# An antibody Fv against an ACB domain-containing protein from Apocrita

This site on an ACB domain-containing protein from Apocrita poses a mixed chemical problem. A loop presents a leucine and a phenylalanine next to an aspartate, and the adjoining helix mixes nonpolar side chains with glutamine and serine. An antibody must accommodate both kinds of surface at close quarters.

Target sequence: MSLDQEFEQAAEYLKSLTKRPSKDEFLELYALFKQATIGDVNTDCPALFDLKGQAKWSRWNSKKGISKDKAKESYIAYTMGLLATYK

Starting Fv: VH: EVQLLESGGGLVQPGGSLRLSCAASGFTISDYIMSWVRQAPGKGLEWVSAISGRYNIRYYADSVKGRFTISRDNSKNTLYLQMNSLRAEDTAVYYCAKLSPKEPGVDFWGQGTLVTVSS VL: DIVMTQSPDSLAVSLGERATINCKSSQSSFLKKLNRDPLAWYQQKPGQPPKLLIYWASTLKSGVPDRFSGSGSGTDFTLTISSLQAEDVAVYYCQQSTSTPITFGQGTKVEIK

A model of the two together, with the target as the first chain:
């Protein structure tokens, strides 16, 4: 199975979680997915009072410099850890 | 009781540097948006910089971008403004400002510290 | 950048009379994510830092006398002092927080006639 296929499969497996991820787990999944698909953060800083946007942007920005392939690997590993925890 | 006490102002030549400090008490600065606002003598208010409470996202006015750096030390509950490459137009009283995430306005101002950039 | 323009630059009002200050933004100040206008008004007396009067365009800050009121939305905002008192002599500023840079109006000086 290719890295891209494993990445897509990991994203599908998240739909089978029996409980919602925590806020921190959601932010990590979001950031790794964006880094894996887009790469480094490419949007301007969120508005000063957009707290939800700031949380997402900040987590994605913390992945800056990680290659798309490395981010896919991290996303897969993180997803498998979540599946093991929430089963 | 909320208190904001600015320090570090003074007289400096063009091209010089200063570091402003704002010691906060009565609240935890990492929970709030902290900002610097300046006012040139006899003039209006000008926003300079802000730092988000939880995410350390830093914002700057175009007039100071690349020359000024906002930062904080949470262990000292203190906000900083490092000002480099100072110009005459940076002469102002610099206010430390506290903003609530829920209330888009400055709900508390320090007394200000004067920065004078003159040869 | 959103430019905030106040009018008038100064006004003189008799004690007990109404003072009205207008603030116009060059672009709508409405913030869709918050469904409100993050528009504030400040009072500044000589030698003092500014004091917050109004936030969310019309919400009176706790401890501010109810003779102060704010109104408007989008691009046009008004601060009203219903019955001017001697202690209301000051410069008043509006401020938008919809986008960075955060910007203030140029100020309106209120004096007793």
């Amino acid at each position: 199975m290719s890295l891209d296929q494993e990445f897509e499969q990991a994203a599908e497996y998240l739909k089978s979680l029996t409980k919602r991820p925590s806020k921190d787990e959601f932010l990590e999944l979001y950031a790794l997915f964006k880094q894996a698909t887009i790469g480094d953060v490419n949007t301007d800083c969120p508005a000063l009072f957009d707290l939800k946007g700031q949380a997402k942007w900040s987590r994605w920005n913390s992945k800056k410099g990680i290659s798309k392939d490395k981010a896919k690997e991290s996303y897969i590993a993180y997803t498998m850890g979540l599946l093991a925890t929430y089963k | 009781e909320v208190q904001l006490l600015e320090s570090g102002g003074g007289l400096v030549q063009p091209g010089g540097s200063l570091r402003l400090s704002c010691a906060a008490s009565g609240f935890t600065i990492s929970d709030y948006i902290m900002s610097w606002v300046r006012q040139a003598p006899g003039k209006g208010l000008e926003w300079v910089s802000a730092i988000s409470g939880r995410y350390n996202i830093r914002y700057y006015a175009d007039s100071v971008k690349g020359r000024f750096t906002i930062s904080r030390d949470n262990s000292k509950n203190t906000l900083y403004l490092q000002m480099n490459s100072l110009r005459a137009e940076d002469t102002a009283v610099y206010y430390c400002a506290k903003l609530s995430p829920k209330e888009p306005g400055v709900d508390f101002w320090g007394q200000g510290t004067l920065v004078t950039v003159s040869s | 950048d959103i430019v905030m323009t106040q009018s008038p630059d100064s006004l003189a009002v008799s004690l007990g009379e109404r003072a009205t200050i207008n603030c116009k933004s060059s672009q709508s100040s409405f913030l869709k994510k918050l469904n409100r206008d993050p528009l504030a008004w400040y009072q500044q007396k000589p030698g003092q830092p500014p004091k917050l009067l109004i936030y969310w365009a019309s919400t009176l800050k706790s401890g501010v006398p109810d003779r102060f009121s704010g109104s408007g939305s989008g691009t046009d905002f008004t601060l009203t002092i219903s019955s001017l008192q001697a202690e209301d002599v000051a410069v008043y500023y509006c401020q938008q927080s919809t986008s960075t840079p955060i910007t203030f109006g140029q100020g309106t000086k209120v004096e007793i006639k």

All structures and binding effects here are model predictions, and experiments might show otherwise. Numbering is sequential along each chain and follows no antibody scheme. Each variant is made from, and compared with, the best design so far, called the incumbent.

## Around target L48 and F49

Variant 1 combines heavy-chain L99R with light-chain T100I. The leucine, in CDR-H3, rests against target F49, while the threonine, in CDR-L3, only grazes target L48. Predicted affinity decreases, and no reliable bound structure emerges. Burying a charge beside the phenyl ring may be costly, though either substitution could be responsible.

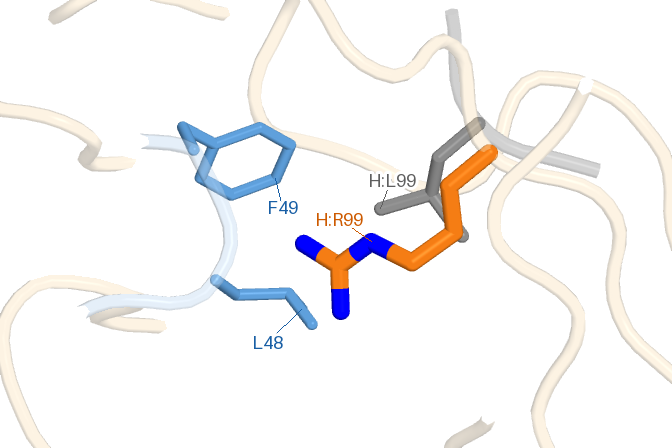
Heavy-chain L99R is shown with target L48 and F49, the old side chain in gray, the new one in orange and the target residues in blue. Here and below, any dashes link polar atoms that lie close in one sampled model; the text follows the consensus of the predictions, so the two can differ.

Variant 2 makes heavy-chain I33Y and Y59H. The isoleucine, in CDR-H1, touches target L48 and F49. The tyrosine, in CDR-H2, lies against target C45 and L48 and hydrogen-bonds to target Q54 and the P46 backbone. The pair scores below the incumbent, with its placement uncertain. A tyrosine may crowd the loop at position 33, or the shorter histidine may miss its polar partners.

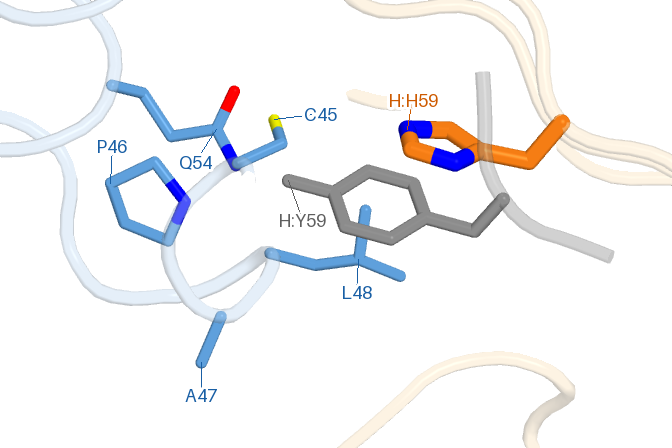
Heavy-chain Y59H is shown with target C45, P46, A47, L48 and Q54.

Variant 3 pairs heavy-chain P104M with light-chain K33E. The CDR-H3 proline contacts target F49, and the CDR-L1 lysine forms a salt bridge with target D50. Predicted affinity is essentially unchanged, so the starting design stays. Methionine keeps the F49 contact, while glutamate finds no steady partner. Elsewhere, heavy-chain Y59 reaches target A47, light-chain T100 hydrogen-bonds to the target L48 backbone, and light-chain I102 leaves L48. Gains and losses may cancel.

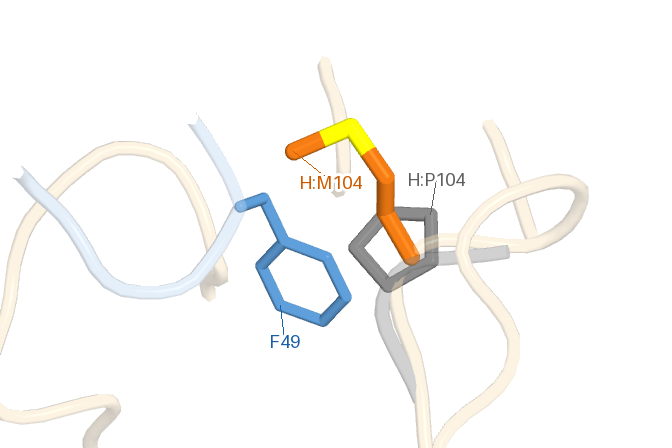
Heavy-chain P104M is shown beside target F49.

Variant 4 introduces heavy-chain S52T and Y59L in CDR-H2. The serine just brushes target Q54, whereas the tyrosine supplies the loop packing and hydrogen bonds described above. The combination is predicted to impair binding and yields no dependable geometry. Leucine cannot replace the tyrosine's hydrogen bonds, a plausible cost, although threonine's added methyl group may also matter.

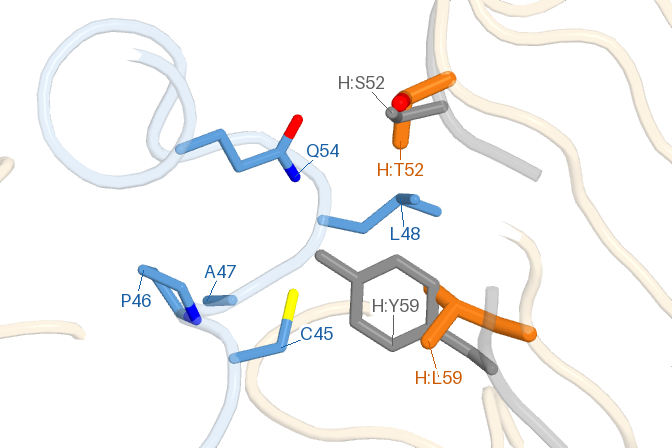
Heavy-chain Y59L and S52T appear with target C45, P46, A47, L48 and Q54.

## The rim at target D50 and F49

Variant 5 carries only light-chain K33D, replacing the lysine paired with target D50. It scores below the incumbent and cannot be placed with confidence. Repulsion between carboxylates is possible, but glutamate is tolerated here alongside heavy-chain P104M, so charge alone is an incomplete explanation.

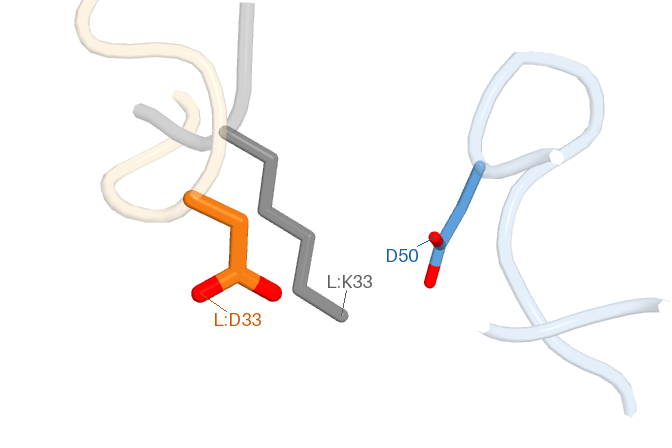
Light-chain K33D is shown with target D50.

In variant 6, heavy-chain P104D and light-chain S97T replace two residues that contact target F49, the latter from CDR-L3. Predicted affinity decreases, and the binding arrangement is unresolved. Aspartate may be a poor neighbour for an aromatic ring, or the branched threonine may lack room.

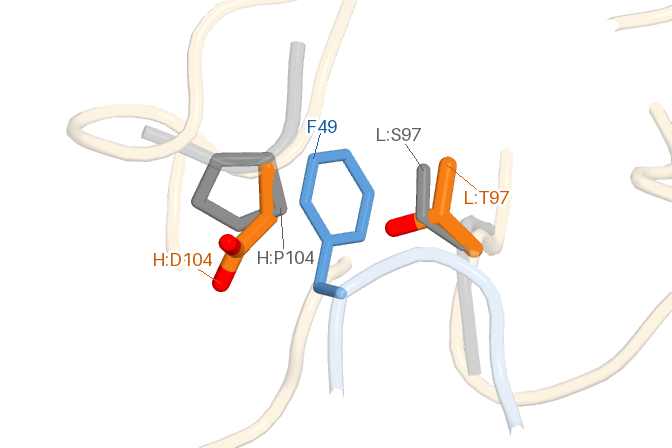
Light-chain S97T and heavy-chain P104D appear with target F49.

Variant 7 changes that same proline against target F49 on its own, through heavy-chain P104G. This substitution is predicted to impair binding, and the starting design remains the incumbent. There is no trustworthy structure to inspect, but glycine probably gives up side-chain packing and loosens CDR-H3.

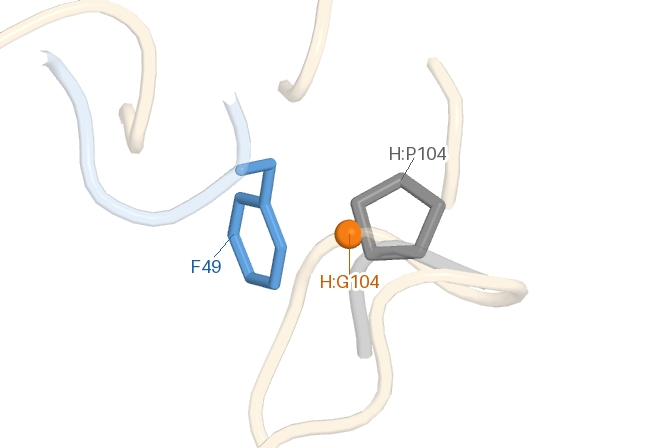
Heavy-chain P104G is shown beside target F49.

## CDR-H2 and CDR-H3 across the loop and helix

Variant 8 combines heavy-chain I57F and P101I. The isoleucine, in CDR-H2, sits against target C45, Q54 and W57, and the proline, in CDR-H3, meets target L51. The variant scores about level with the incumbent and is not kept. Phenylalanine adds target P46 to the old contacts, and the new isoleucine still meets L51. Heavy-chain Y59 gains target A47, and light-chain T100 settles against target L48. These extra contacts bring no evident benefit.

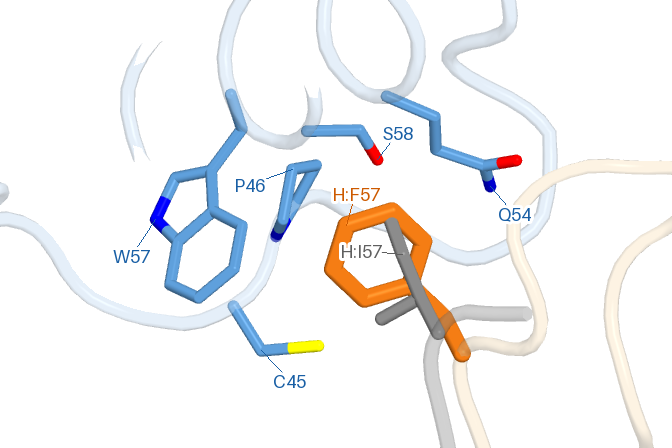
Heavy-chain I57F is shown with target C45, P46, Q54, W57 and S58.

Variant 9 pairs heavy-chain I57F with heavy-chain P104R, replacing the same isoleucine and the proline beside target F49. Predicted affinity increases, and both substitutions are carried forward. Phenylalanine again reaches target P46, arginine lies against F49, and heavy-chain Y59 gains target A47. Light-chain I102 shifts from target L48 to F49, while light-chain K33 loses target D50, so that salt bridge appears dispensable here.

Comparison with variant 8 points toward arginine, although neither variant isolates it. Proline, methionine and arginine all offer the ring an aliphatic surface that aspartate and glycine largely lack, and arginine might add a cation–π attraction.

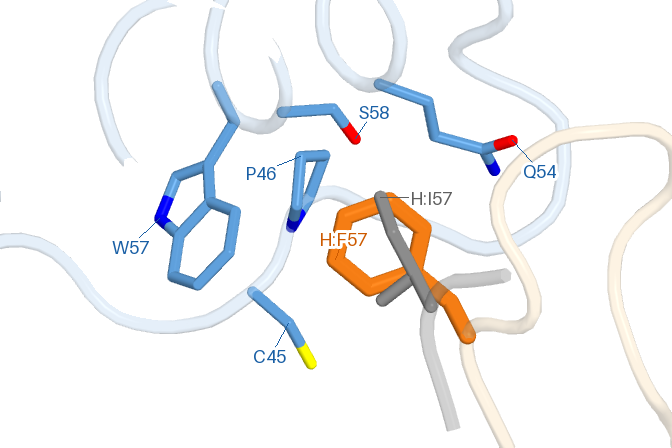
Heavy-chain I57F appears among target C45, P46, Q54, W57 and S58.

## CDR-L3 beside target L48

Variant 10 makes heavy-chain R54G and light-chain T100S. The CDR-H2 arginine has no lasting target contact, and the threonine only skims target L48. Predicted affinity holds about steady, and neither substitution is retained. Glycine likewise has no partner and serine stays at the fringe of L48, suggesting that neither side chain contributes much in this design.

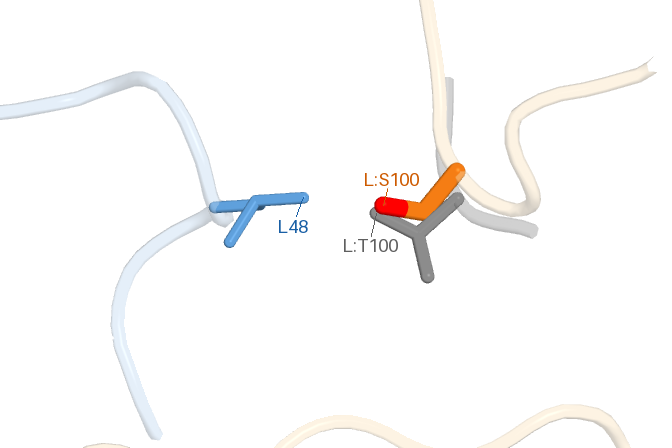
Light-chain T100S is shown with target L48.

Variant 11 introduces light-chain I102L alone, at a CDR-L3 position now touching target F49. The modelled interface improves, making this the incumbent. Leucine contacts both target L48 and F49, and light-chain T100 closes onto L48, although heavy-chain P101 loses target L51. Since the two side chains are isomers, the gain probably comes from shape, with the branch point better placed to span both target residues.

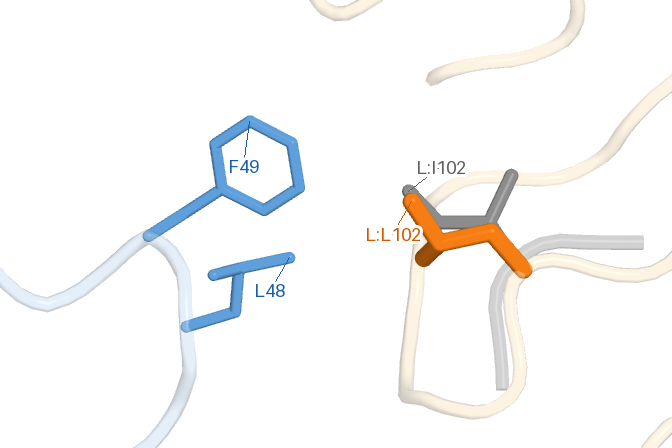
Light-chain I102L is shown with target L48 and F49.

## The heavy-chain contact with target Q54

Variant 12 combines heavy-chain S52A with light-chain F30Y. In the incumbent the serine hydrogen-bonds to target Q54, while the CDR-L1 phenylalanine makes no consistent contact. The variant scores below the incumbent. Alanine only grazes target L48 and Q54, tyrosine finds no steady partner, and light-chain L102 loses target F49. The missing hydrogen bond is a likely cause, though it is not tested separately.

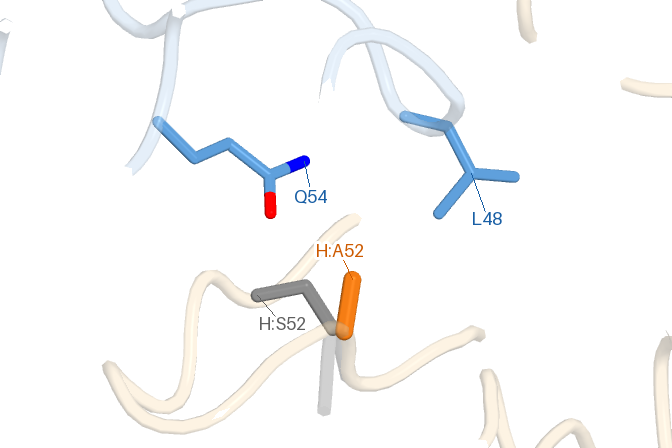
Heavy-chain S52A is shown with target L48 and Q54.

Variant 13 makes heavy-chain I33V and S52N, changing the isoleucine against target L48 and F49 and the serine bonded to target Q54. The modelled interface deteriorates. Valine keeps both contacts, and asparagine both touches and hydrogen-bonds to Q54. However, heavy-chain L99 and light-chain S97 and L102 all lose target F49. The size changes may shift the target enough to disturb packing beyond the substituted positions.

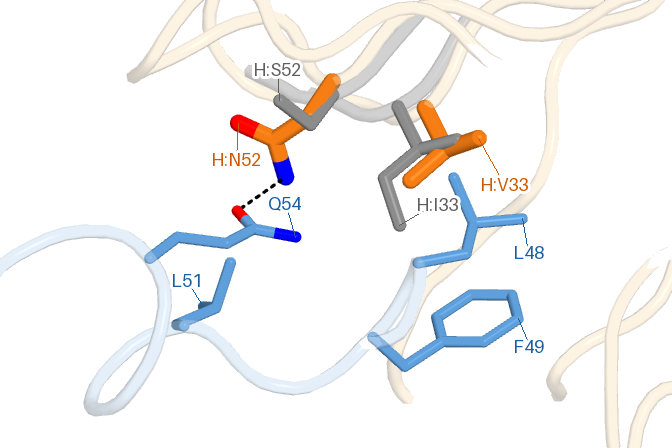
Heavy-chain I33V and S52N appear with target L48, F49, L51 and Q54.

## Heavy-chain packing along the target loop

Variant 14 pairs heavy-chain N56G and L99F. The CDR-H2 asparagine has no stable target contact, and the leucine rests on target F49. This variant scores above the incumbent and replaces it. Phenylalanine keeps the F49 contact and glycine makes none, so the contact pattern does not explain the gain. Ring-to-ring packing may be more favorable, or glycine may relax the CDR-H2 backbone.

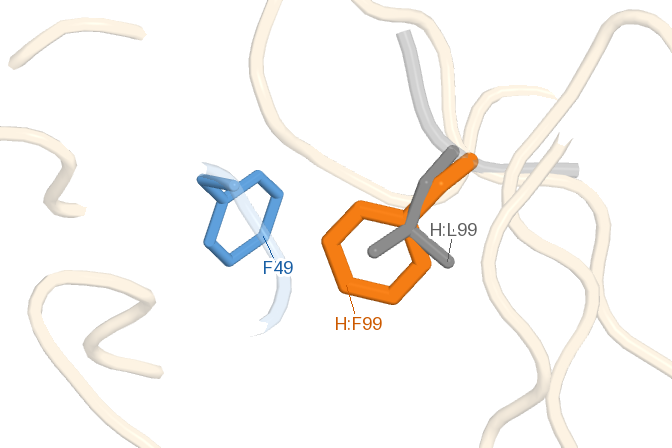
Heavy-chain L99F is shown beside target F49.

Variant 15 introduces heavy-chain Y59W and F99W. The tyrosine now contacts target C45, A47 and L48 and hydrogen-bonds to the P46 backbone, while the phenylalanine meets target F49. Predicted affinity decreases. Both tryptophans retain the packing partners, but the backbone hydrogen bond disappears. That loss may explain the result, as may excess bulk at either position.

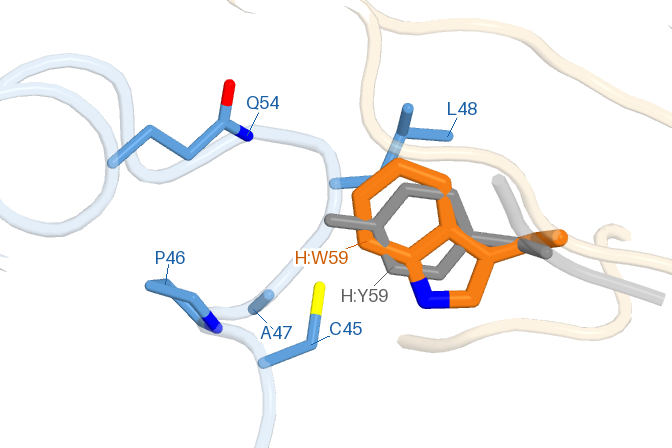
Heavy-chain Y59W is shown with target C45, P46, A47, L48 and Q54.

## The whole interface

The best design is variant 14, carrying heavy-chain N56G, I57F, L99F and P104R with light-chain I102L. It scores far above the starting design, and its interface is predicted with moderate confidence.

Final Fv: VH: EVQLLESGGGLVQPGGSLRLSCAASGFTISDYIMSWVRQAPGKGLEWVSAISGRYGFRYYADSVKGRFTISRDNSKNTLYLQMNSLRAEDTAVYYCAKFSPKERGVDFWGQGTLVTVSS VL: DIVMTQSPDSLAVSLGERATINCKSSQSSFLKKLNRDPLAWYQQKPGQPPKLLIYWASTLKSGVPDRFSGSGSGTDFTLTISSLQAEDVAVYYCQQSTSTPLTFGQGTKVEIK

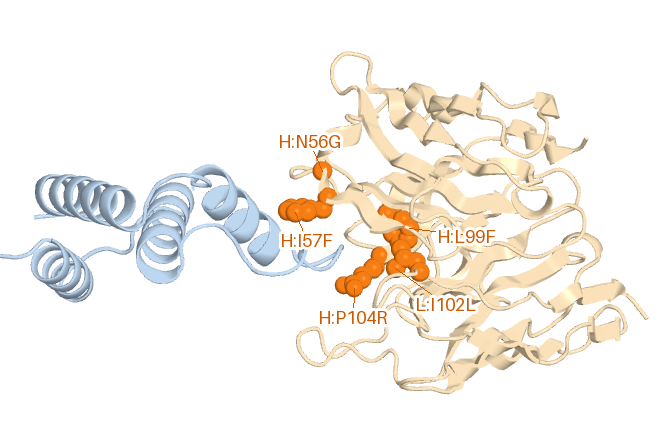
The final complex shows the target in pale blue and the binder in pale orange, with side chains that differ from the start as orange spheres.

The predictions favor enclosing target L48 and F49 with both chains. Heavy-chain I33, A50 and F99 and light-chain L102 supply nonpolar surface, bordered by the small light-chain S97 and T100. Leucine at light-chain 102 is the only gain traced to a single substitution. Heavy-chain 104 appears to need a side chain that can lie against target F49, with arginine in the best design.

In CDR-H2, the favored arrangement places heavy-chain Y55 and F57 against the target helix, with heavy-chain S52 hydrogen-bonded to target Q54 and heavy-chain Y59 to the target P46 backbone. The salt bridge to target D50 seems optional.

The predictions disfavor glycine at heavy-chain 104 and aspartate at light-chain 33. Paired substitutions argue more tentatively against replacing heavy-chain I33, S52 or Y59, and against aspartate at heavy-chain 104 or arginine or tryptophan at heavy-chain 99.